# Substitutions in a minibinder against a DUF3887 protein

The target was a DUF3887 domain-containing protein from Flavobacteriales. Its binding site comprised an exposed β-strand, the adjoining sheet face, a helix and nearby loops.

Target sequence: MKTSIKILALMLMMITSCDMNTRLTTTELTEQVQEHILEKWEELYSEEELDEVELKSFILVHKSDNEYSGVLETIEYGEEYSYTVSVIYDGEYFSWEILY

Starting 86-residue minibinder: QNLDKEKRLRPFYFFYFGRISKKDKKPSVNVEVRKEKDGFKIIVKLSEDFTLTFIFPKGAKFKDAKSIFKFVLEIIKKIREILKSQ

A model of the two together, with the target as the first chain:
Amino acid sequence: MKTSIKILALMLMMITSCDMNTRLTTTELTEQVQEHILEKWEELYSEEELDEVELKSFILVHKSDNEYSGVLETIEYGEEYSYTVSVIYDGEYFSWEILY
Amino acid sequence: QNLDKEKRLRPFYFFYFGRISKKDKKPSVNVEVRKEKDGFKIIVKLSEDFTLTFIFPKGAKFKDAKSIFKFVLEIIKKIREILKSQ
């Protein structure tokens, strides 16, 4: 009885533990970074400029540890462009930078 | 003005830093690096009413995005340590 109670208490503690799977996947990170890029475009550009700027695609590749490399493809005033995006993600914080 | 119309994204320096959670919460920290005429600024928004701005003079540079990330992360951690000790 004492041993069973200790085992049950330990299992309850393990059940109430924090979620061990807190890190976003590369797919989830891609969606969040893309959404954030679009939000910043809405802050930086007028409605007229936004009508001429389209996000065509955004892809991330996990390179190593916390480093990701992205490709951002756009249509800007009728022309296609491709940009490298540097993304860093440590499991809690992220950054992105479009490299021109 | 008309000189920059061909590539609206190109003349702007875009580096952004934020906190991501699997829960749908507003970020409690938002960081932006803005290029200025004579240097750059790092703007750290800790809450809607609390913003820190770091001003860097002409000639100051970070080696790469990883260096900026580490710098900003260290600032956030130190601020949180100070607030926690209160």

All structures, gains, losses and neutral effects described here were computed rather than measured. Each design was made from, and compared with, the best design so far, called the reference. The starting binder was the first reference.

## Strand 1 and its surroundings

Applied to the reference, F15L+Y16G was predicted to disfavor binding. In binder strand 1, F15 had rested on target S95, while Y16 lay against target H36, K40 and W96 and paired its backbone with W96. The variant could not be placed reliably. Glycine removes the ring and favors strands poorly, which may have mattered, though its effect was not separated from that of F15L.

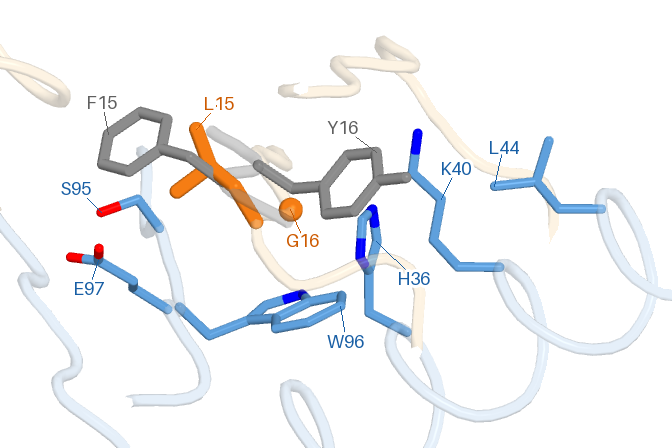
F15L+Y16G near target H36, K40, S95 and W96, with old side chains gray, new ones orange and target residues blue. Only one of the repeated predictions is pictured each time, with dashes for its possible hydrogen bonds; some don't hold up in repeat predictions, and the text doesn't count them.

F14V+F69M probably impaired binding, by the computed comparison. Binder F14 had touched target L44 and Y100, and F69, in helix 2, had covered target I88, D90, Y93, F94 and S95. No dependable arrangement emerged afterwards. Both replacements were hydrophobic, suggesting that ring size or shape mattered at one or both positions.

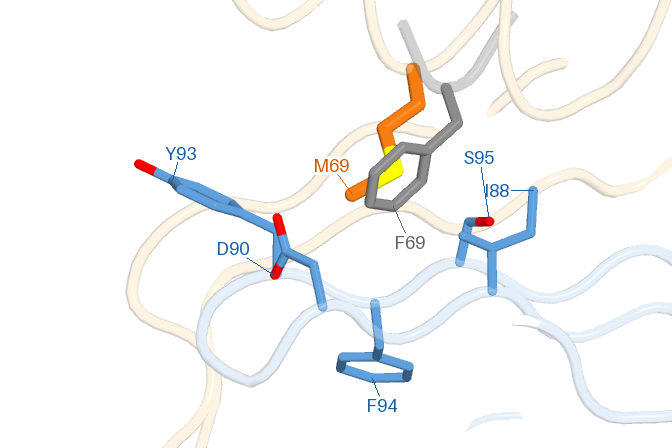
F69M beside target I88, D90, Y93, F94 and S95.

The set Y13G+G18I+A65S roughly matched the reference in predicted binding. Binder G13 lost the tyrosine's hydrogen bond to target E97, while S65 made one from helix 2. Binder I18 kept the backbone pairing with target F94 and added packing against it and H36, but its strand neighbors lost some contact. Gains and losses may have cancelled, and the set was not kept.

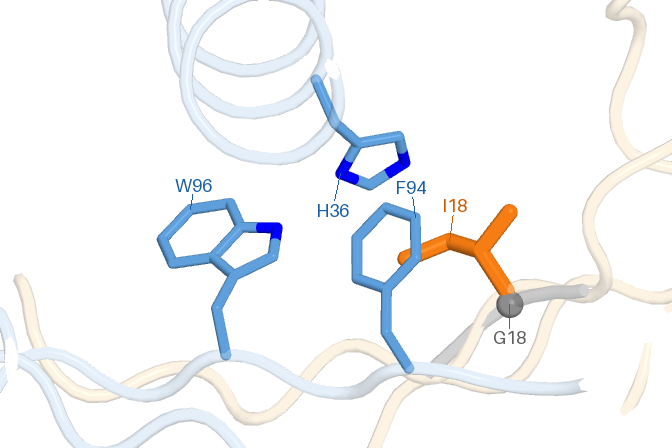
G18I beside target H36, F94 and W96.

The affinity of R19L+K66L was estimated to be lower than the reference's. Binder R19, in strand 1, had formed a salt bridge with target E92, and K66, in helix 2, another with target E67. Leucine can make neither, a plausible reason why the variant's position became uncertain.

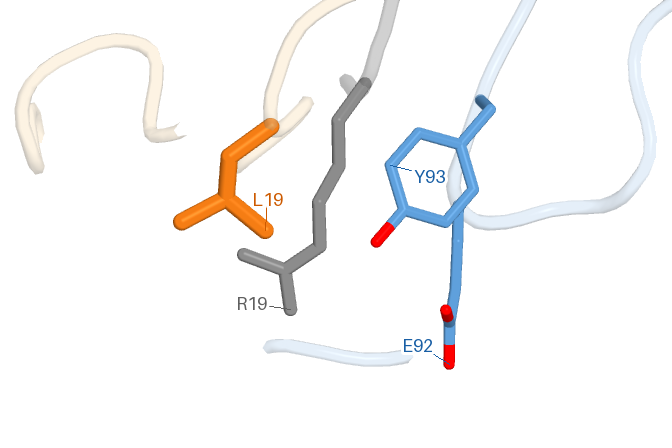
R19L beside target E92 and Y93.

Applied to the reference, D4P+G18S+K22R was predicted to favor binding, and this design became the reference. Binder S18 added packing against target H36 and F94 while preserving the strand pairing. In the following loop, R22 gave up lysine's salt bridge to target E28 and hydrogen-bonded to the backbone of target T22 instead of N21. Binder position 4 had no lasting contact either way, though R10 gained a bond to the backbone of target L44. No single substitution could be credited.

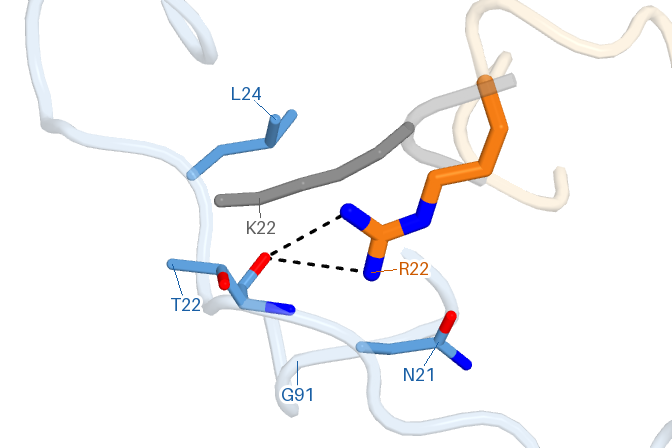
K22R near target N21, T22 and L24, with the old binder superimposed on the new pose.

Y16R+F17Y probably impaired binding severely in the modelled complex. Binder Y16 had lain against target H36, K40 and W96, and F17 against target Y93; the variant had no reliable placement. Arginine would put a positive charge near target K40 in place of a ring, although the added hydroxyl at binder position 17 could also have contributed.

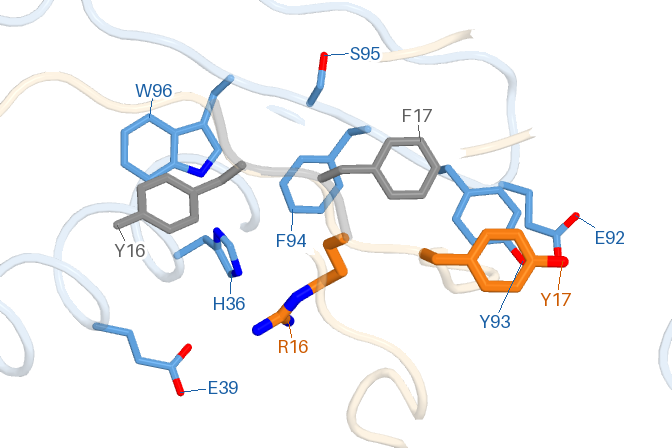
Y16R+F17Y near target H36, Y93 and W96, with the variant superimposed on the earlier pose.

The pair Y16S+S18M was computed to underperform the reference. Both binder positions kept their backbone hydrogen bonds, and M18 still met target H36 and F94. However, S16 touched only target W96, no longer reaching H36 or K40, and the binder shifted. Strand pairing alone was apparently insufficient to preserve the fit.

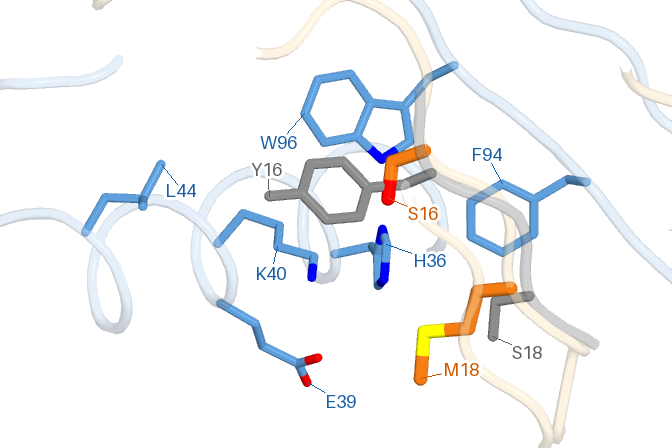
Y16S+S18M beside target H36, K40, F94 and W96.

## The sheet face and the paired strand

The affinity of S21V+K66Y was estimated to fall below the reference's. Binder V21 retained the backbone hydrogen bond to target Q32. Binder Y66 still rested on target I88 but lacked lysine's salt bridge to E67. The missing charge was a plausible cause, though contacts around binder helix 1 also rearranged.

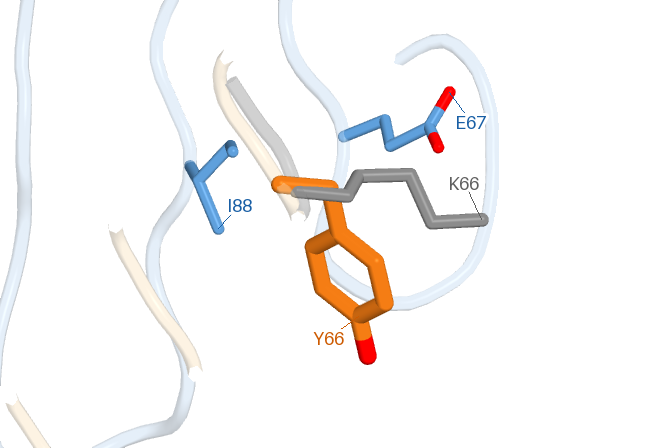
K66Y beside target E67 and I88.

Introducing Y16L+K66L was predicted to disfavor binding strongly. It removed the binder ring lying against target H36, K40 and W96 together with the charge paired with target E67, leaving no trustworthy pose. Hydrophobic character alone seemed unable to replace one or both.

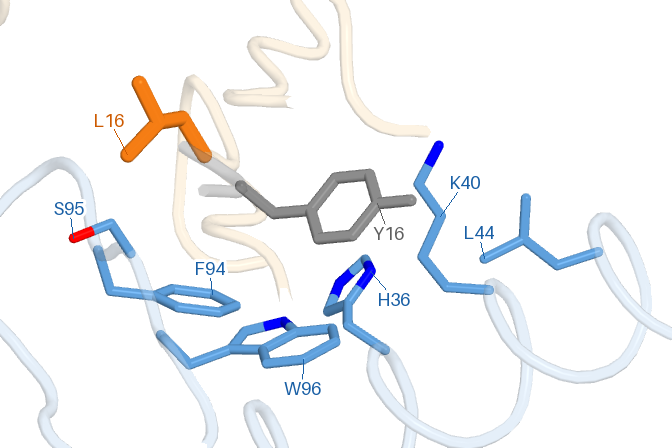
Y16L beside target H36, K40, L44 and W96.

K7E+S18G probably weakened binding, according to the prediction. In binder helix 1, K7 had touched target Y77 and bonded through its backbone to target Y81, whereas E7 made no persistent contact. Binder G18 kept the strand pairing but lost packing against target H36 and F94. This fitted a useful role for serine without isolating it.

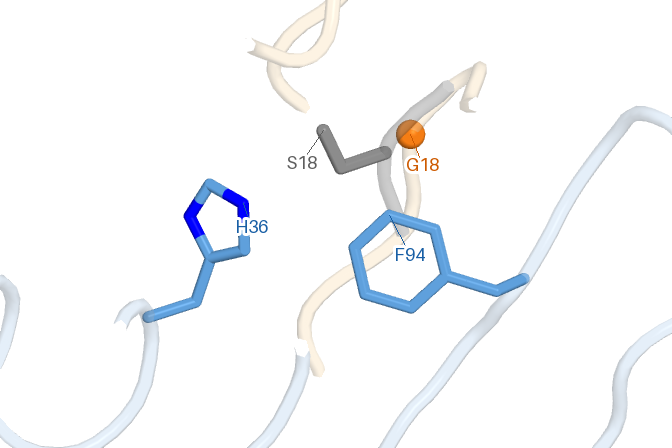
S18G beside target H36 and F94.

The pair A65R+F69R fell far short of the reference in predicted binding. Binder A65 had only grazed target S86 and I88, while F69 had covered the sheet around target I88 and Y93. The variant could not be positioned with confidence. Long, charged side chains are costly to bury and probably suited this patch poorly.

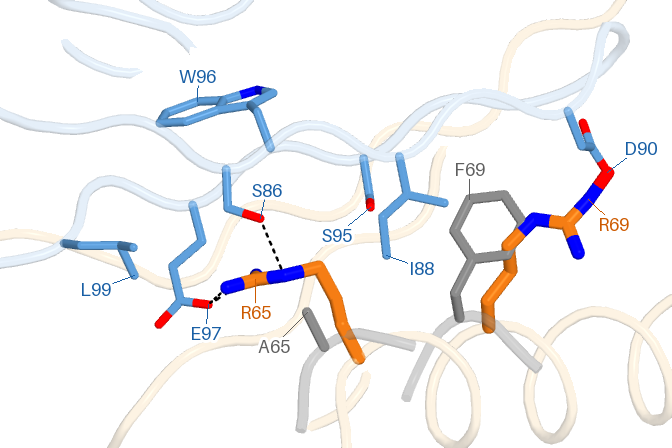
A65R+F69R near target S86, I88, D90, S95 and E97.

The estimated affinity of S18F+R19L was lower than that of the reference. Binder F18 reached the same target residues as serine, H36 and F94, while L19 kept target Y93 but lost the salt bridge to E92. The binder also moved. Added bulk, lost charge or both could have been responsible.

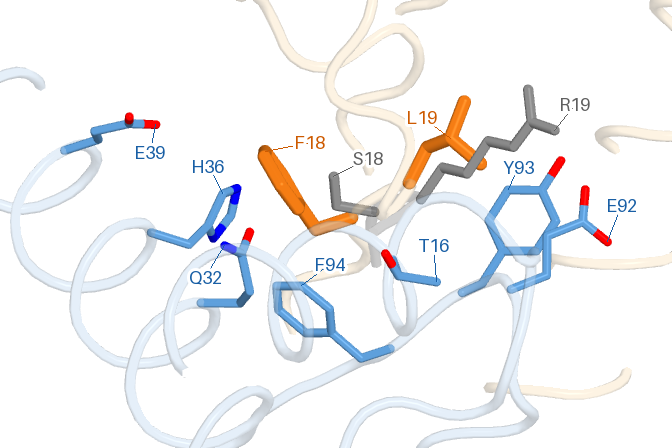
S18F+R19L near target H36, E92, Y93 and F94.

Applied to the reference, R19F+R80E was computed to disfavor binding sharply. Binder R19 had paired with target E92, and R80, in helix 2, had hydrogen-bonded to target Y93. No convincing pose remained. Removing both positive charges and adding a negative one may have made this region repel target E92.

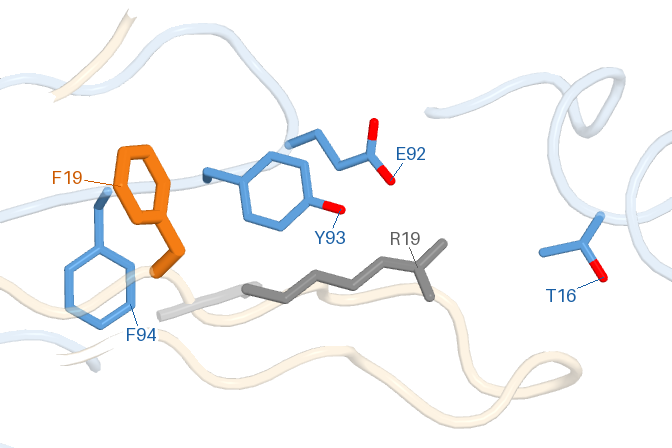
R19F near target E92, Y93 and F94, with the variant superimposed on the earlier pose.

## Helix 1 and the interface rim

R8I+R22A+L73M was expected to impair binding greatly. Binder R8, in helix 1, had touched target Y81 and hydrogen-bonded to Y83. Binder R22 had bonded to the backbone of target T22, and L73 had leaned on target Y93. With separate regions altered and the resulting placement uncertain, the loss could not be assigned.

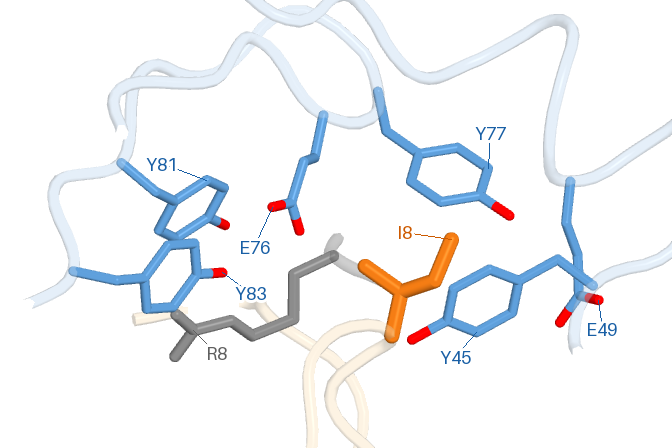
R8I near target E76, Y81 and Y83, with the variant superimposed on the earlier pose.

The pair E6L+I76V far outperformed the reference in predicted binding and replaced it. Binder E6 had made no stable contact, whereas L6 nestled against target W41, Y45 and Y83 and bonded through its backbone to target E76. In binder helix 2, V76 touched target Y93 as isoleucine had. Exchanging a charge for a hydrophobic group beside these aromatic rings was the likelier explanation, although neither substitution was tested alone.

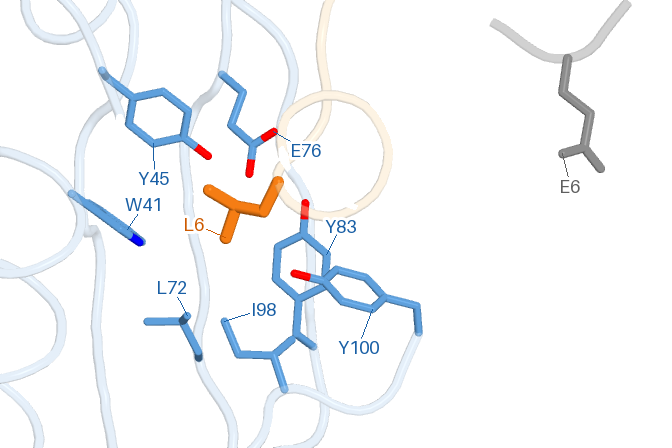
E6L near target W41, Y45, E76 and Y83, with the old binder superimposed on the new pose.

The affinity of L3I+R19F was estimated to be far below that of the new reference. Binder position 3 went from no regular contact to brushing target Y81. Binder F19 still lay against target E92 and Y93, but without the salt bridge, and the following loop lost hydrogen bonds to target Q32 and T22. Packing apparently did not compensate for these polar interactions.

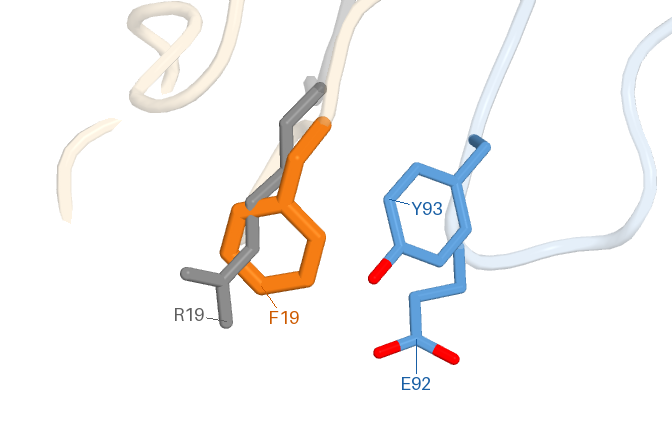
R19F beside target E92 and Y93.

Adding L9Q+S21P+K77R was predicted to disfavor binding strongly. Binder Q9 still met target Y45, and R77 skimmed target D90 where lysine had made no steady contact. Binder P21 touched target Q32 but lost the backbone hydrogen bond, consistent with proline lacking an amide hydrogen; neighboring R22 also lost its bond to target T22. A disturbed loop or greater polarity at position 9 might explain the decline.

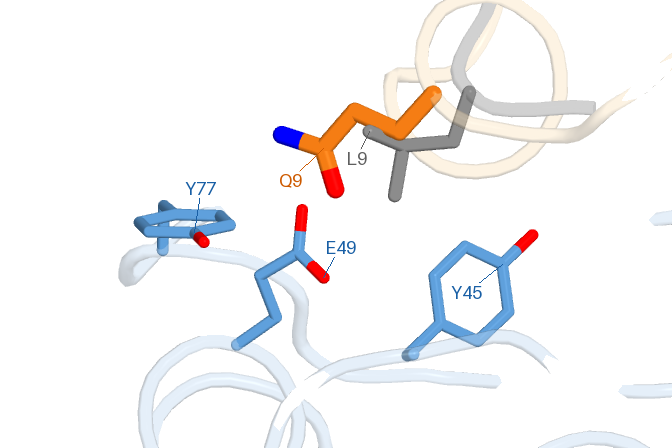
L9Q beside target Y45, E49 and Y77.

F14M+S21E+E32D probably impaired binding badly, as modelled. Binder M14 leaned on target L44, whereas F14 had grazed target W96, E97 and I98. Binder E21 kept its backbone bond to target Q32 but brought a negative charge near target E35. In binder strand 2, D32, like glutamate, paired with target K40 while sitting close to acidic E43. The pose shifted, and the added repulsion may have contributed.

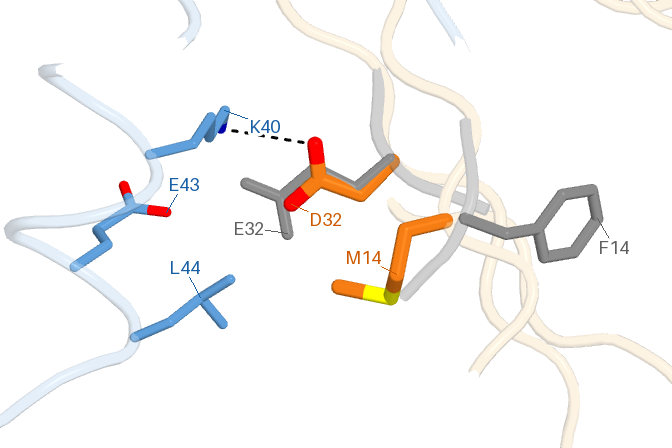
F14M+E32D near target K40, E43 and L44, with the old binder superimposed on the new pose.

The pair E32L+A65S was computed to outperform the reference and was kept. Binder L32 made no lasting contact, shedding both the salt bridge to target K40 and the like-charge encounter with target E43. Binder S65 hydrogen-bonded to target E97, which alanine had scarcely reached, and binder Y16 gained contact with target L44. Relieved repulsion and the new bond were both plausible contributors, but A65S had earlier appeared in a neutral set, so its share remained uncertain.

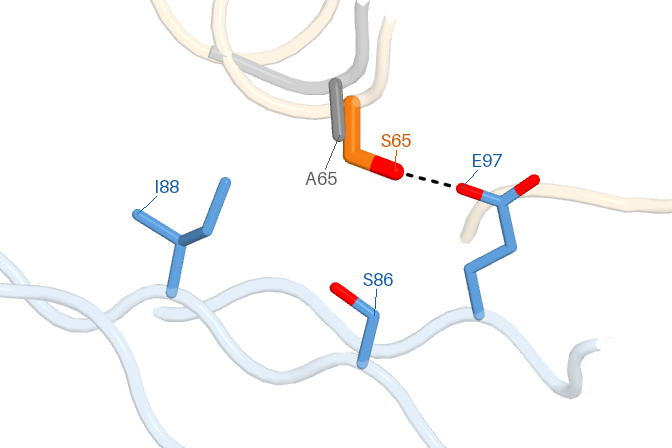
A65S beside target S86, I88 and E97.

## The whole interface

The best design carried D4P+E6L+G18S+K22R+E32L+A65S+I76V. Its interface was modelled with confidence, and its predicted binding was far better than that of the starting binder.

Final sequence: QNLPKLKRLRPFYFFYFSRISRKDKKPSVNVLVRKEKDGFKIIVKLSEDFTLTFIFPKGAKFKDSKSIFKFVLEIVKKIREILKSQ

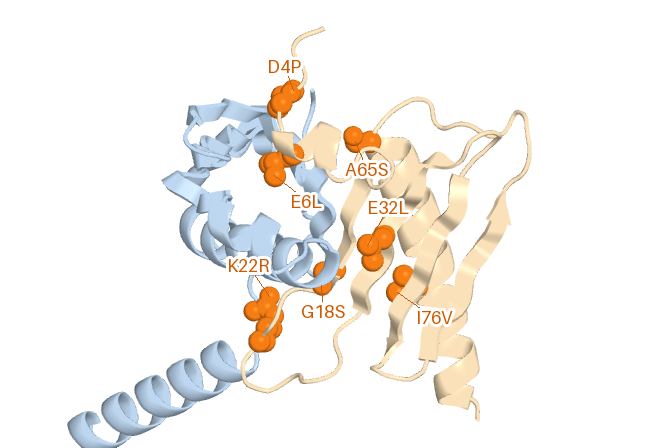
The final complex, with the target pale blue, the binder pale orange and side chains that differ from the start as orange spheres.

The predictions favored a binder strand paired with the backbone of target E92, F94 and W96. Along it, they preferred tyrosine at binder position 16 against target K40 and W96, a small serine at 18 against target H36 and F94, and arginine at 19 opposite target E92. From helix 2, they favored phenylalanine at 69 over the sheet, lysine at 66 beside target E67, and possibly serine at 65 for target E97. The largest gain accompanied leucine at binder position 6, among target W41, Y45 and Y83.

The predictions argued against removing the rings at binder positions 16 and 69, losing the positive charges at 19 and 66, placing proline at 21, or putting acidic side chains near target E35, E43 and E92. Because every design combined substitutions, each of these preferences remained an inference.